The target is an enoyl reductase (ER) domain-containing protein from Oppiidae.

Target sequence: MTTVPDHWSMAEAVTILSTYSTLYYALIKRANLKRGESILIHSAAGGVGQSAINMCLNYGCDIYVTVGTEEKKQFLVKEYNIPVNRIFNSRDILFKNQIMDATNGKGVDIVINSLSGEKLDASYECVANSGRFVEIGKYDMFQNRKVGMFDFLRDIQFIGVAFDSAFMKDPELLNEFYDWMHKNCTNGCVKPINYTVFNASEAEKAFRFMTTGSGK

Starting minibinder sequence: DLMAYGVYFLLQIINAKSPEEYEQVAKDARQFAKDFVANNDDEELQDIVTKHVKALVKLAEKRKAEYEAANQ

Backbone model:
């Protein structure tokens, strides 16, 4: 049994707790992620996005991602070996048709969504029959955005994740999470993110958001 | 940073190599929570820290027991 690398910096450690607690709750507990499923990850070069890639690689998933810049696209190709034909632009809604084409009209089993407005709508349309749409972005929640019920005829689940509130109120969930982290820190699932493009201040914001329960 | 200490204790548990080390991590985590509560009046933050520390202490105790069983 291998031990956790001794070289994790404090900045890396803070990022790990913030991002993997969100993803453990969203994907394992709420979305019931299964090995080999397909997944769409928005903002994939960010902290949550990179951690999701590591977790899904460990689960053998078919990974589709969006990013907002060419620099972030090249980062994902270089650091995570994501094929260029699996990386789409998040600044418009063209990714919907591109992903449906790439999946032969089926869509993906899980969407982890942090985009809002019409991009949320486009992302929801990417969900395969019996799939799960995991909303982790809070903007549309605060705007009380309405979602049509039509797609529920395809047995889709729309899963809202207000992570900070749930973790603060469920000691059993915390026990399960820390146990899961311990078991998964040596198999490639739980890793420090690559943040040469993104700094520790973004990780600190995520941790403050988790600990305060507010939209800071 | 409050969550930095949570990760610190998790890494201490992951790197521990004896039952005594698991015990020491649990002791240090409990002391951290006591110090935090004594020095910070925000009840919501106190509750969050206490819950995280309790989870880490439980993990340390579980890992100590597993270590001891593996060395029977």
């Amino acid at each position: 049994m291998t031990t956790v690398p001794d070289h994790w910096s404090m900045a890396e450690a803070v990022t790990i707790l913030s991002t993997y607690s969100t993803l453990y709750y969203a994907l394992i507990k709420r979305a019931n992620l299964k090995r080999g499923e397909s997944i769409l990850i928005h903002s994939a070069a960010g902290g949550v996005g990179q951690s999701a890639i590591n977790m899904c690689l460990n689960y053998g998933c078919d990974i589709y991602v969006t990013v907002g810049t060419e620099e972030k696209k090249q980062f994902l190709v270089k650091e995570y070996n994501i094929p260029v034909n699996r990386i789409f632009n998040s600044r418009d809604i063209l990714f919907k048709n591109q992903i449906m084409d790439a999946t032969n009209g089926k869509g993906v089993d899980i969407v982890i969504n942090s985009l809002s407005g019409e991009k949320l709508d486009a992302s929801y349309e990417c969900v395969a029959n019996s799939g799960r749409f995991v909303e982790i972005g809070k903007y549309d929640m605060f705007q009380n955005r309405k979602v049509g019920m039509f797609d529920f005829l395809r047995d889709i689940q729309f899963i809202g994740v207000a992570f900070d509130s749930a973790f603060m109120k469920d000691p059993e969930l915390l026990n399960e999470f820390y146990d899961w982290m311990h078991k998964n820190c040596t198999n490639g699932c739980v890793k420090p993110i690559n943040y040469t493009v993104f700094n520790a201040s973004e990780a600190e914001k995520a941790f403050r958001f988790m600990t305060t329960g507010s939209g800071k | 940073d409050l969550m930095a200490y949570g990760v610190y204790f998790l890494l201490q548990i992951i790197n521990a190599k004896s039952p005594e080390e698991y015990e020491q991590v649990a002791k240090d985590a409990r002391q951290f929570a006591k110090d935090f509560v004594a020095n910070n009046d925000d009840e919501e933050l106190q509750d969050i820290v206490t819950k995280h520390v309790k989870a880490l202490v439980k993990l340390a105790e579980k890992r100590k027991a597993e270590y001891e069983a593996a060395n029977q």

The structures and binding effects described here, however plausible, were only predicted and were not measured.

The first round changed the binder's aspartate 1 to glutamate and leucine 59 to phenylalanine, and the variant scored below the starting design, which remained the template. Asp1 had only grazed target Val14, whereas Leu59, in helix 3, had rested against target Tyr178 and His182. The variant could not be placed reliably. A ring may have been too bulky at position 59, but the two mutations were not separated.

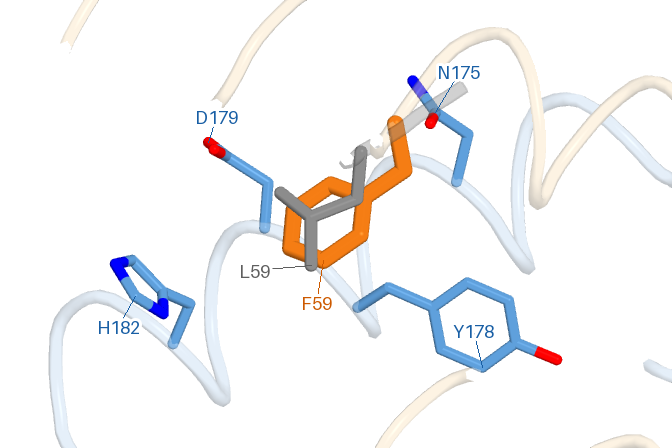
Leucine 59 to phenylalanine near target Tyr178, Asp179 and His182, with the old side chain gray, the new one orange and target residues blue. Each close-up shows one of several predicted models, with close polar atoms joined by dashes; some don't hold up in repeat predictions, and the text doesn't count them.

Phenylalanine 32 to tyrosine and lysine 58 to histidine together were predicted to stabilize the complex, giving a new template. Position 32, in helix 2, had no lasting contact with the target in either form, and His58 lay against target Asn175 as the lysine had. The contacts did not explain the gain.

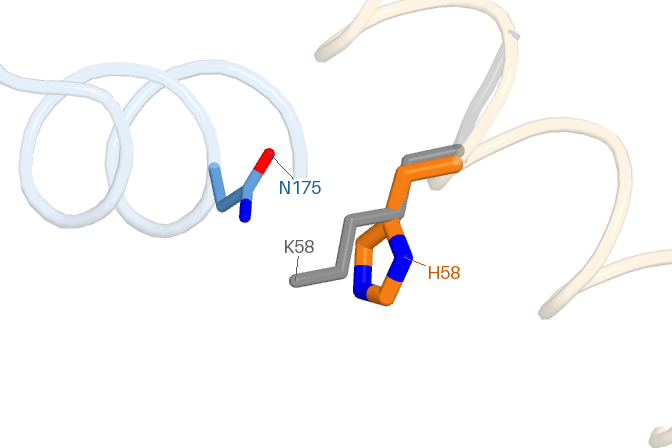
Lysine 58 to histidine beside target Asn175.

With lysine 51 to aspartate and lysine 62 to valine, the binder underperformed in silico, and both mutations were dropped. In helix 3, Lys51 had leaned on target Lys169, and Lys62 had formed a salt bridge with target Asp179 while sitting near the like-charged target Lys183. No dependable binding mode emerged for the variant. Valine cannot form that bridge, which may have contributed.

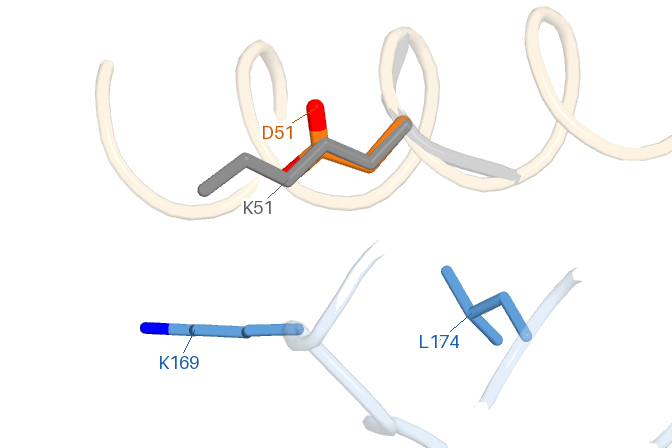
Lysine 51 to aspartate near target Lys169 and Leu174, with the variant laid onto the earlier pose.

Leucine 56 to methionine was predicted to bind more weakly and was not kept. Both side chains met target Tyr178, but the neighboring binder residue Ala55 lost its contact with target Asn175. Leucine's shape may have seated helix 3 better than the flexible methionine did.

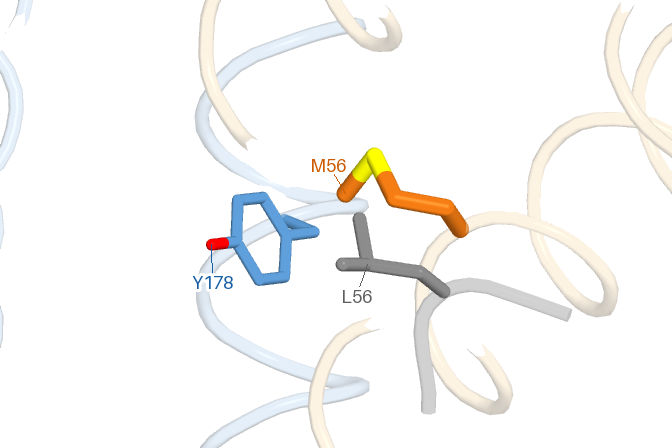
Leucine 56 to methionine beside target Tyr178.

The next round combined methionine 3 to leucine with glycine 6 to alanine, outperformed the template in silico and replaced it. In helix 1, Leu3 kept methionine's contact with target Leu17, and Ala6, like the glycine, only brushed target Leu17 and Tyr178. Binder Val7 gained contacts with target Met10 and Val14. Alanine favors a helix more than glycine does, so a steadier helix 1 was one possible cause.

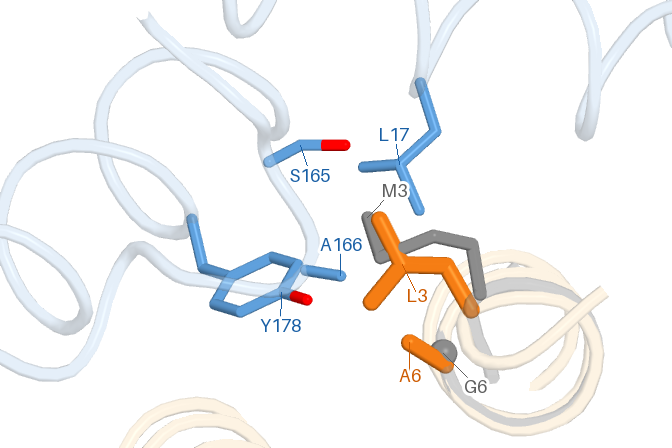
Methionine 3 to leucine and glycine 6 to alanine near target Leu17, Ala166 and Tyr178, with the old binder laid onto the new pose.

Asparagine 15 to isoleucine scored about level with the template, which was retained. Asn15, in helix 1, had been at the fringe of target Pro5. Ile15 lay against target Met10 instead, but the binder adopted a different pose, so this was not simply an extra hydrophobic contact.

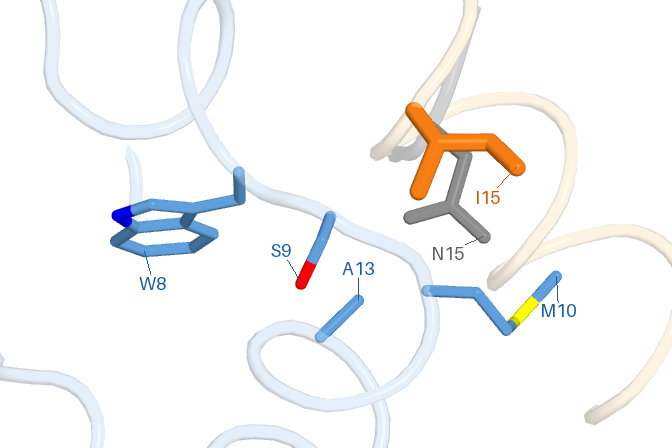
Asparagine 15 to isoleucine near target Trp8, Met10 and Ala13, with the old binder laid onto the new pose.

Tyrosine 5 to phenylalanine was expected to give a stronger binder and was carried forward. Tyr5 had skimmed target Phe209, while Phe5 made no consistent target contact. Elsewhere, binder Asp47 replaced Glu44 as the salt-bridge partner of target Lys169, and binder Val7 lost contact with target Met10. Any benefit of removing the hydroxyl was probably indirect.

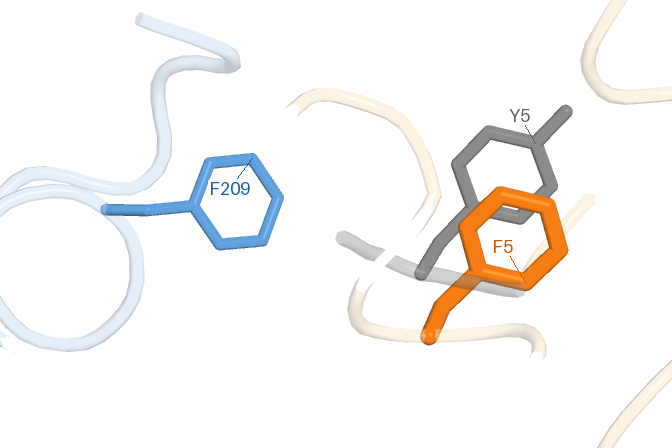
Tyrosine 5 to phenylalanine near target Phe209.

Aspartate 1 to glutamate, paired with arginine 63 to glutamate, was predicted to destabilize the complex and was discarded. Position 1 stayed marginal, moving from target Val14 to target Thr212. In helix 3, Glu63 still touched target His182 but lacked arginine's hydrogen bond to it, and brought a negative charge close to target Asp179. That repulsion and the missing bond were the likeliest causes.

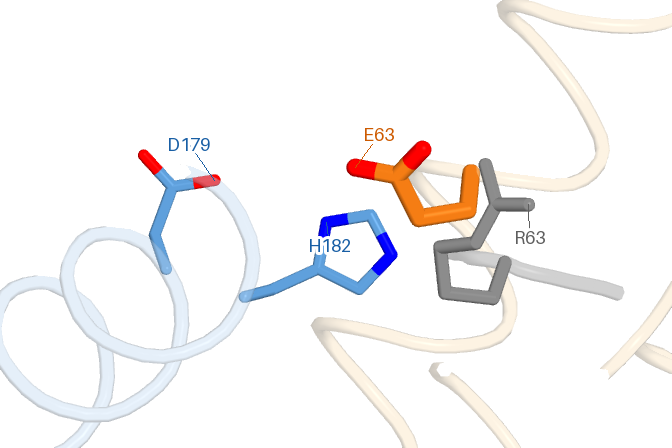
Arginine 63 to glutamate near target Asp179 and His182.

Alanine 55 to isoleucine scored far below the template and was set aside. Ala55 had nestled against target Leu174 and Tyr178, and with isoleucine the binder's position became uncertain. The large, branched side chain probably did not fit where helix 3 came so close to the target.

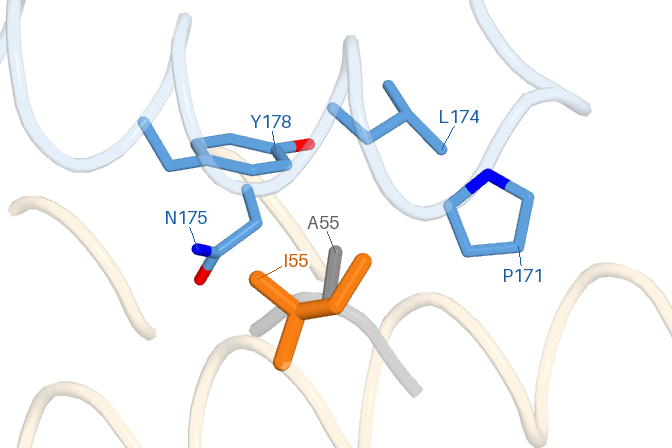
Alanine 55 to isoleucine among target Pro171, Leu174, Asn175 and Tyr178.

A variant with leucine 10 to methionine and glutamate 44 to alanine was expected to be a weaker binder, so the template stood. Binder Met10 kept leucine's contacts with target Tyr178 and Met181 and reached target His182, while binder Val7 regained target Met10. Ala44 lost glutamate's faint contact with target Lys169. The added contacts brought no net benefit, and it was unclear which mutation was responsible.

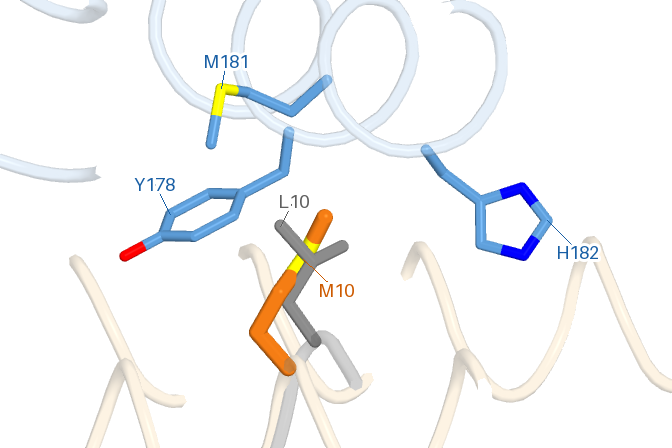
Leucine 10 to methionine near target Tyr178, Met181 and His182.

Leucine 3 to methionine, a reversion, together with valine 7 to alanine was predicted to bind more tightly, and this became the template. Leu3 had pressed against target Leu17 and Ala166, whereas Met3 only grazed target Leu17 and Thr211. Position 7 kept target Ala13 and traded target Leu17 for Val14. The smaller side chain may have let helix 1 settle better, though it was not tested alone.

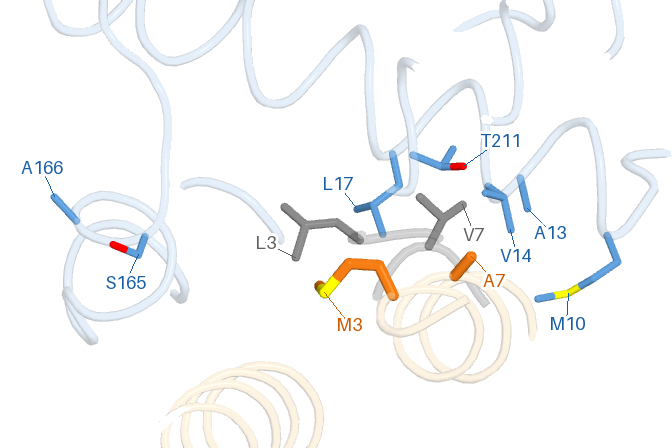
Valine 7 to alanine and leucine 3 to methionine near target Ala13, Val14, Leu17, Ala166 and Thr211.

Leucine 11 to phenylalanine with arginine 63 to tyrosine left predicted binding essentially unchanged, and neither was adopted. Phe11 kept leucine's contact with target Trp8 and added target Pro5. Tyr63 still lay on target His182 but hydrogen-bonded to target Asp179 instead. Binder Ile14 moved from target Trp8 to His182, which binder Leu59 no longer met. Gains and losses may have balanced.

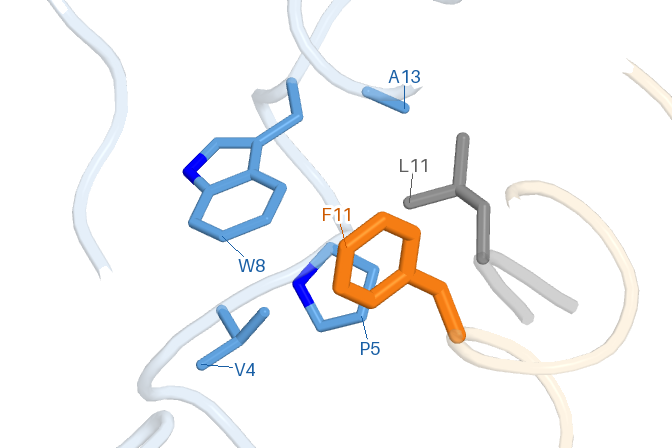
Leucine 11 to phenylalanine near target Val4, Pro5, Trp8 and Ala13.

Alanine 7 to phenylalanine underperformed in silico and was not retained. Where alanine had met target Ala13 and Val14, the ring spread across target Trp8, Ala13, Ile16 and Leu17. Binder Asp1 came to rest on target Val14, and binder Ile14 again left target Trp8 for His182. Despite its wider reach, the ring probably disturbed the seating of helix 1.

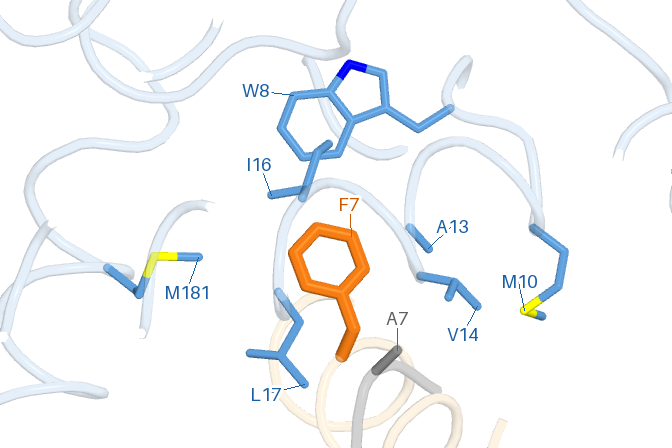
Alanine 7 to phenylalanine among target Trp8, Ala13, Val14, Ile16 and Leu17.

Leucine 56 to isoleucine plus leucine 59 to phenylalanine was predicted to destabilize the complex severely, and the template was kept. Phe59 retained target Tyr178 and His182, but Ile56 almost lost touch with that tyrosine, and the hydrogen bond to it from binder His52 disappeared. Helix 1 gained contacts with target Met10 and Leu17 but lost those with target Met181 and Cys185. The new shapes around target Tyr178 seemed to unsettle both helices.

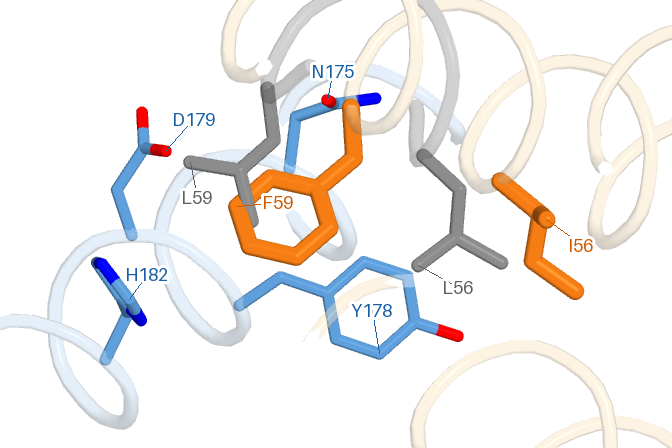
Leucine 59 to phenylalanine and leucine 56 to isoleucine near target Asn175, Tyr178, Asp179 and His182.

Alanine 7 to proline and leucine 10 to methionine together scored far below the template and were rejected. The pose shifted: Pro7 added target Met10 and Leu17 to alanine's contacts, binder Met10 again reached target His182, and binder Leu11 picked up target Ala13. Proline lacks the backbone NH that a helix relies on, so it may have distorted helix 1, although the methionine could also have contributed.

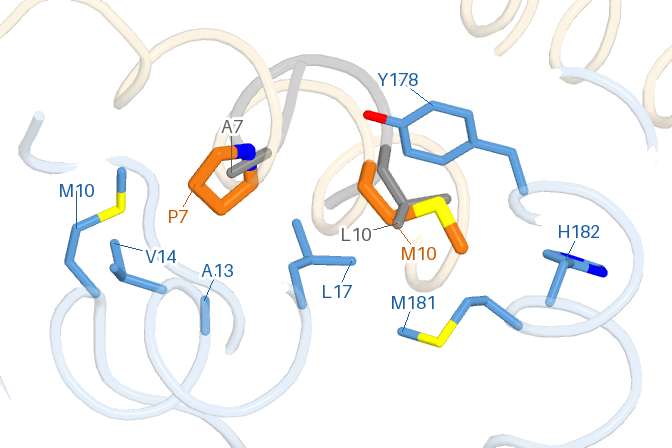
Alanine 7 to proline and leucine 10 to methionine near target Ala13, Val14, Leu17, Tyr178 and Met181.

Leucine 59 to glutamate with arginine 63 to methionine was predicted to bind more weakly and went no further. Glu59 hydrogen-bonded to target His182 but gave up leucine's contact with target Tyr178 and lay against the like-charged target Asp179. Met63 touched target His182 without arginine's hydrogen bond. As with Glu63 earlier, an acid beside target Asp179 was probably unfavorable.

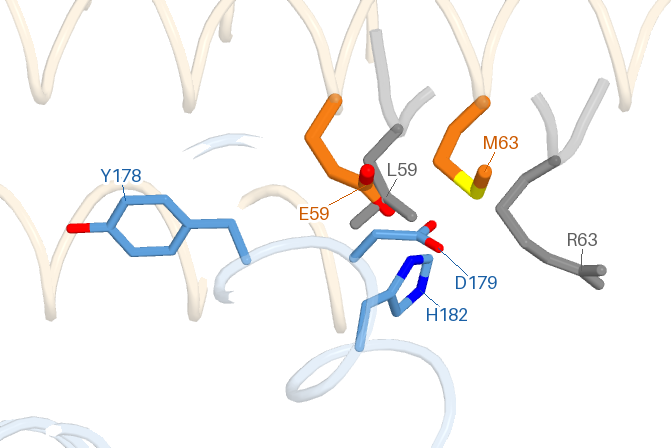
Leucine 59 to glutamate and arginine 63 to methionine near target Tyr178, Asp179 and His182.

Leucine 11 to isoleucine performed about as well as the template in silico and did not replace it. The side chain exchanged target Trp8 for target Ala13, apparently one nonpolar contact for another of similar value.

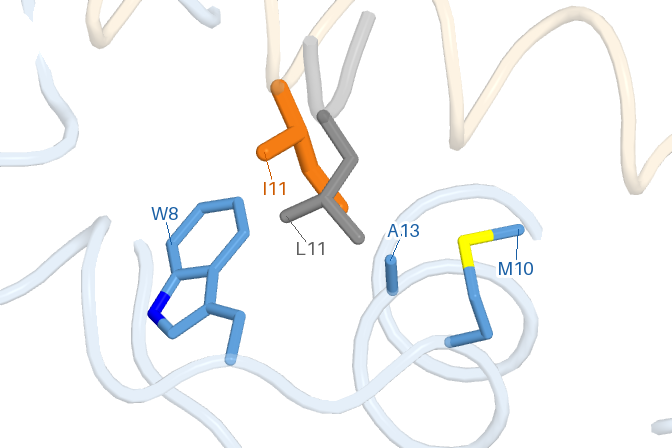
Leucine 11 to isoleucine near target Trp8, Met10 and Ala13.

The best design was therefore the template that introduced Ala7. It scored far above the starting design, had a confidently predicted interface, and differed from the start by Phe5, Ala6, Ala7, Tyr32 and His58.

Final sequence: DLMAFAAYFLLQIINAKSPEEYEQVAKDARQYAKDFVANNDDEELQDIVTKHVKALVHLAEKRKAEYEAANQ

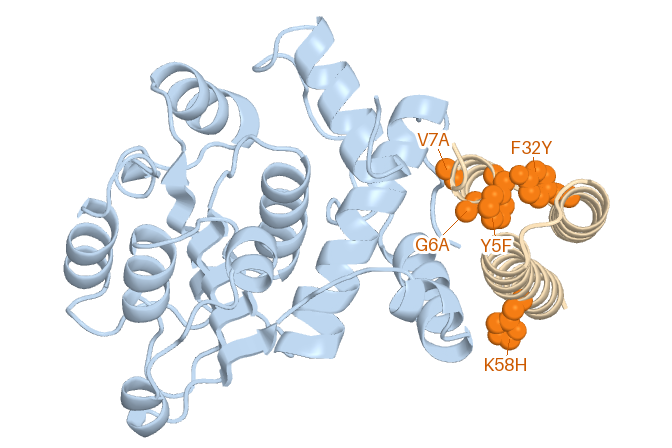
The final complex, with the target pale blue, the binder pale orange and side chains that differ from the start as orange spheres.

Overall, the predictions favored a close fit around target Tyr178, with a hydrogen bond from binder His52, a small alanine at binder position 55, and leucines at 10, 56 and 59. Every variant that replaced one of these leucines or the alanine scored lower, though only positions 55 and 56 were tested alone. Beside that patch, they favored polar partners on the binder: Lys62 for a salt bridge with target Asp179, and a hydrogen-bonding residue at 63, such as arginine reaching target His182.

In helix 1, the predictions favored a small residue at position 7, facing target Ala13 and Val14, and nonpolar side chains at 11 and 14 near target Trp8, with position 11 tolerating several shapes. Binder Ala6, Phe5, Tyr32 and His58 came with predicted gains that were not clearly explained by their own contacts. The models disfavored bulk at 55, a ring or proline at 7, and acids near target Asp179, and a side chain that touched more of the target was often no improvement.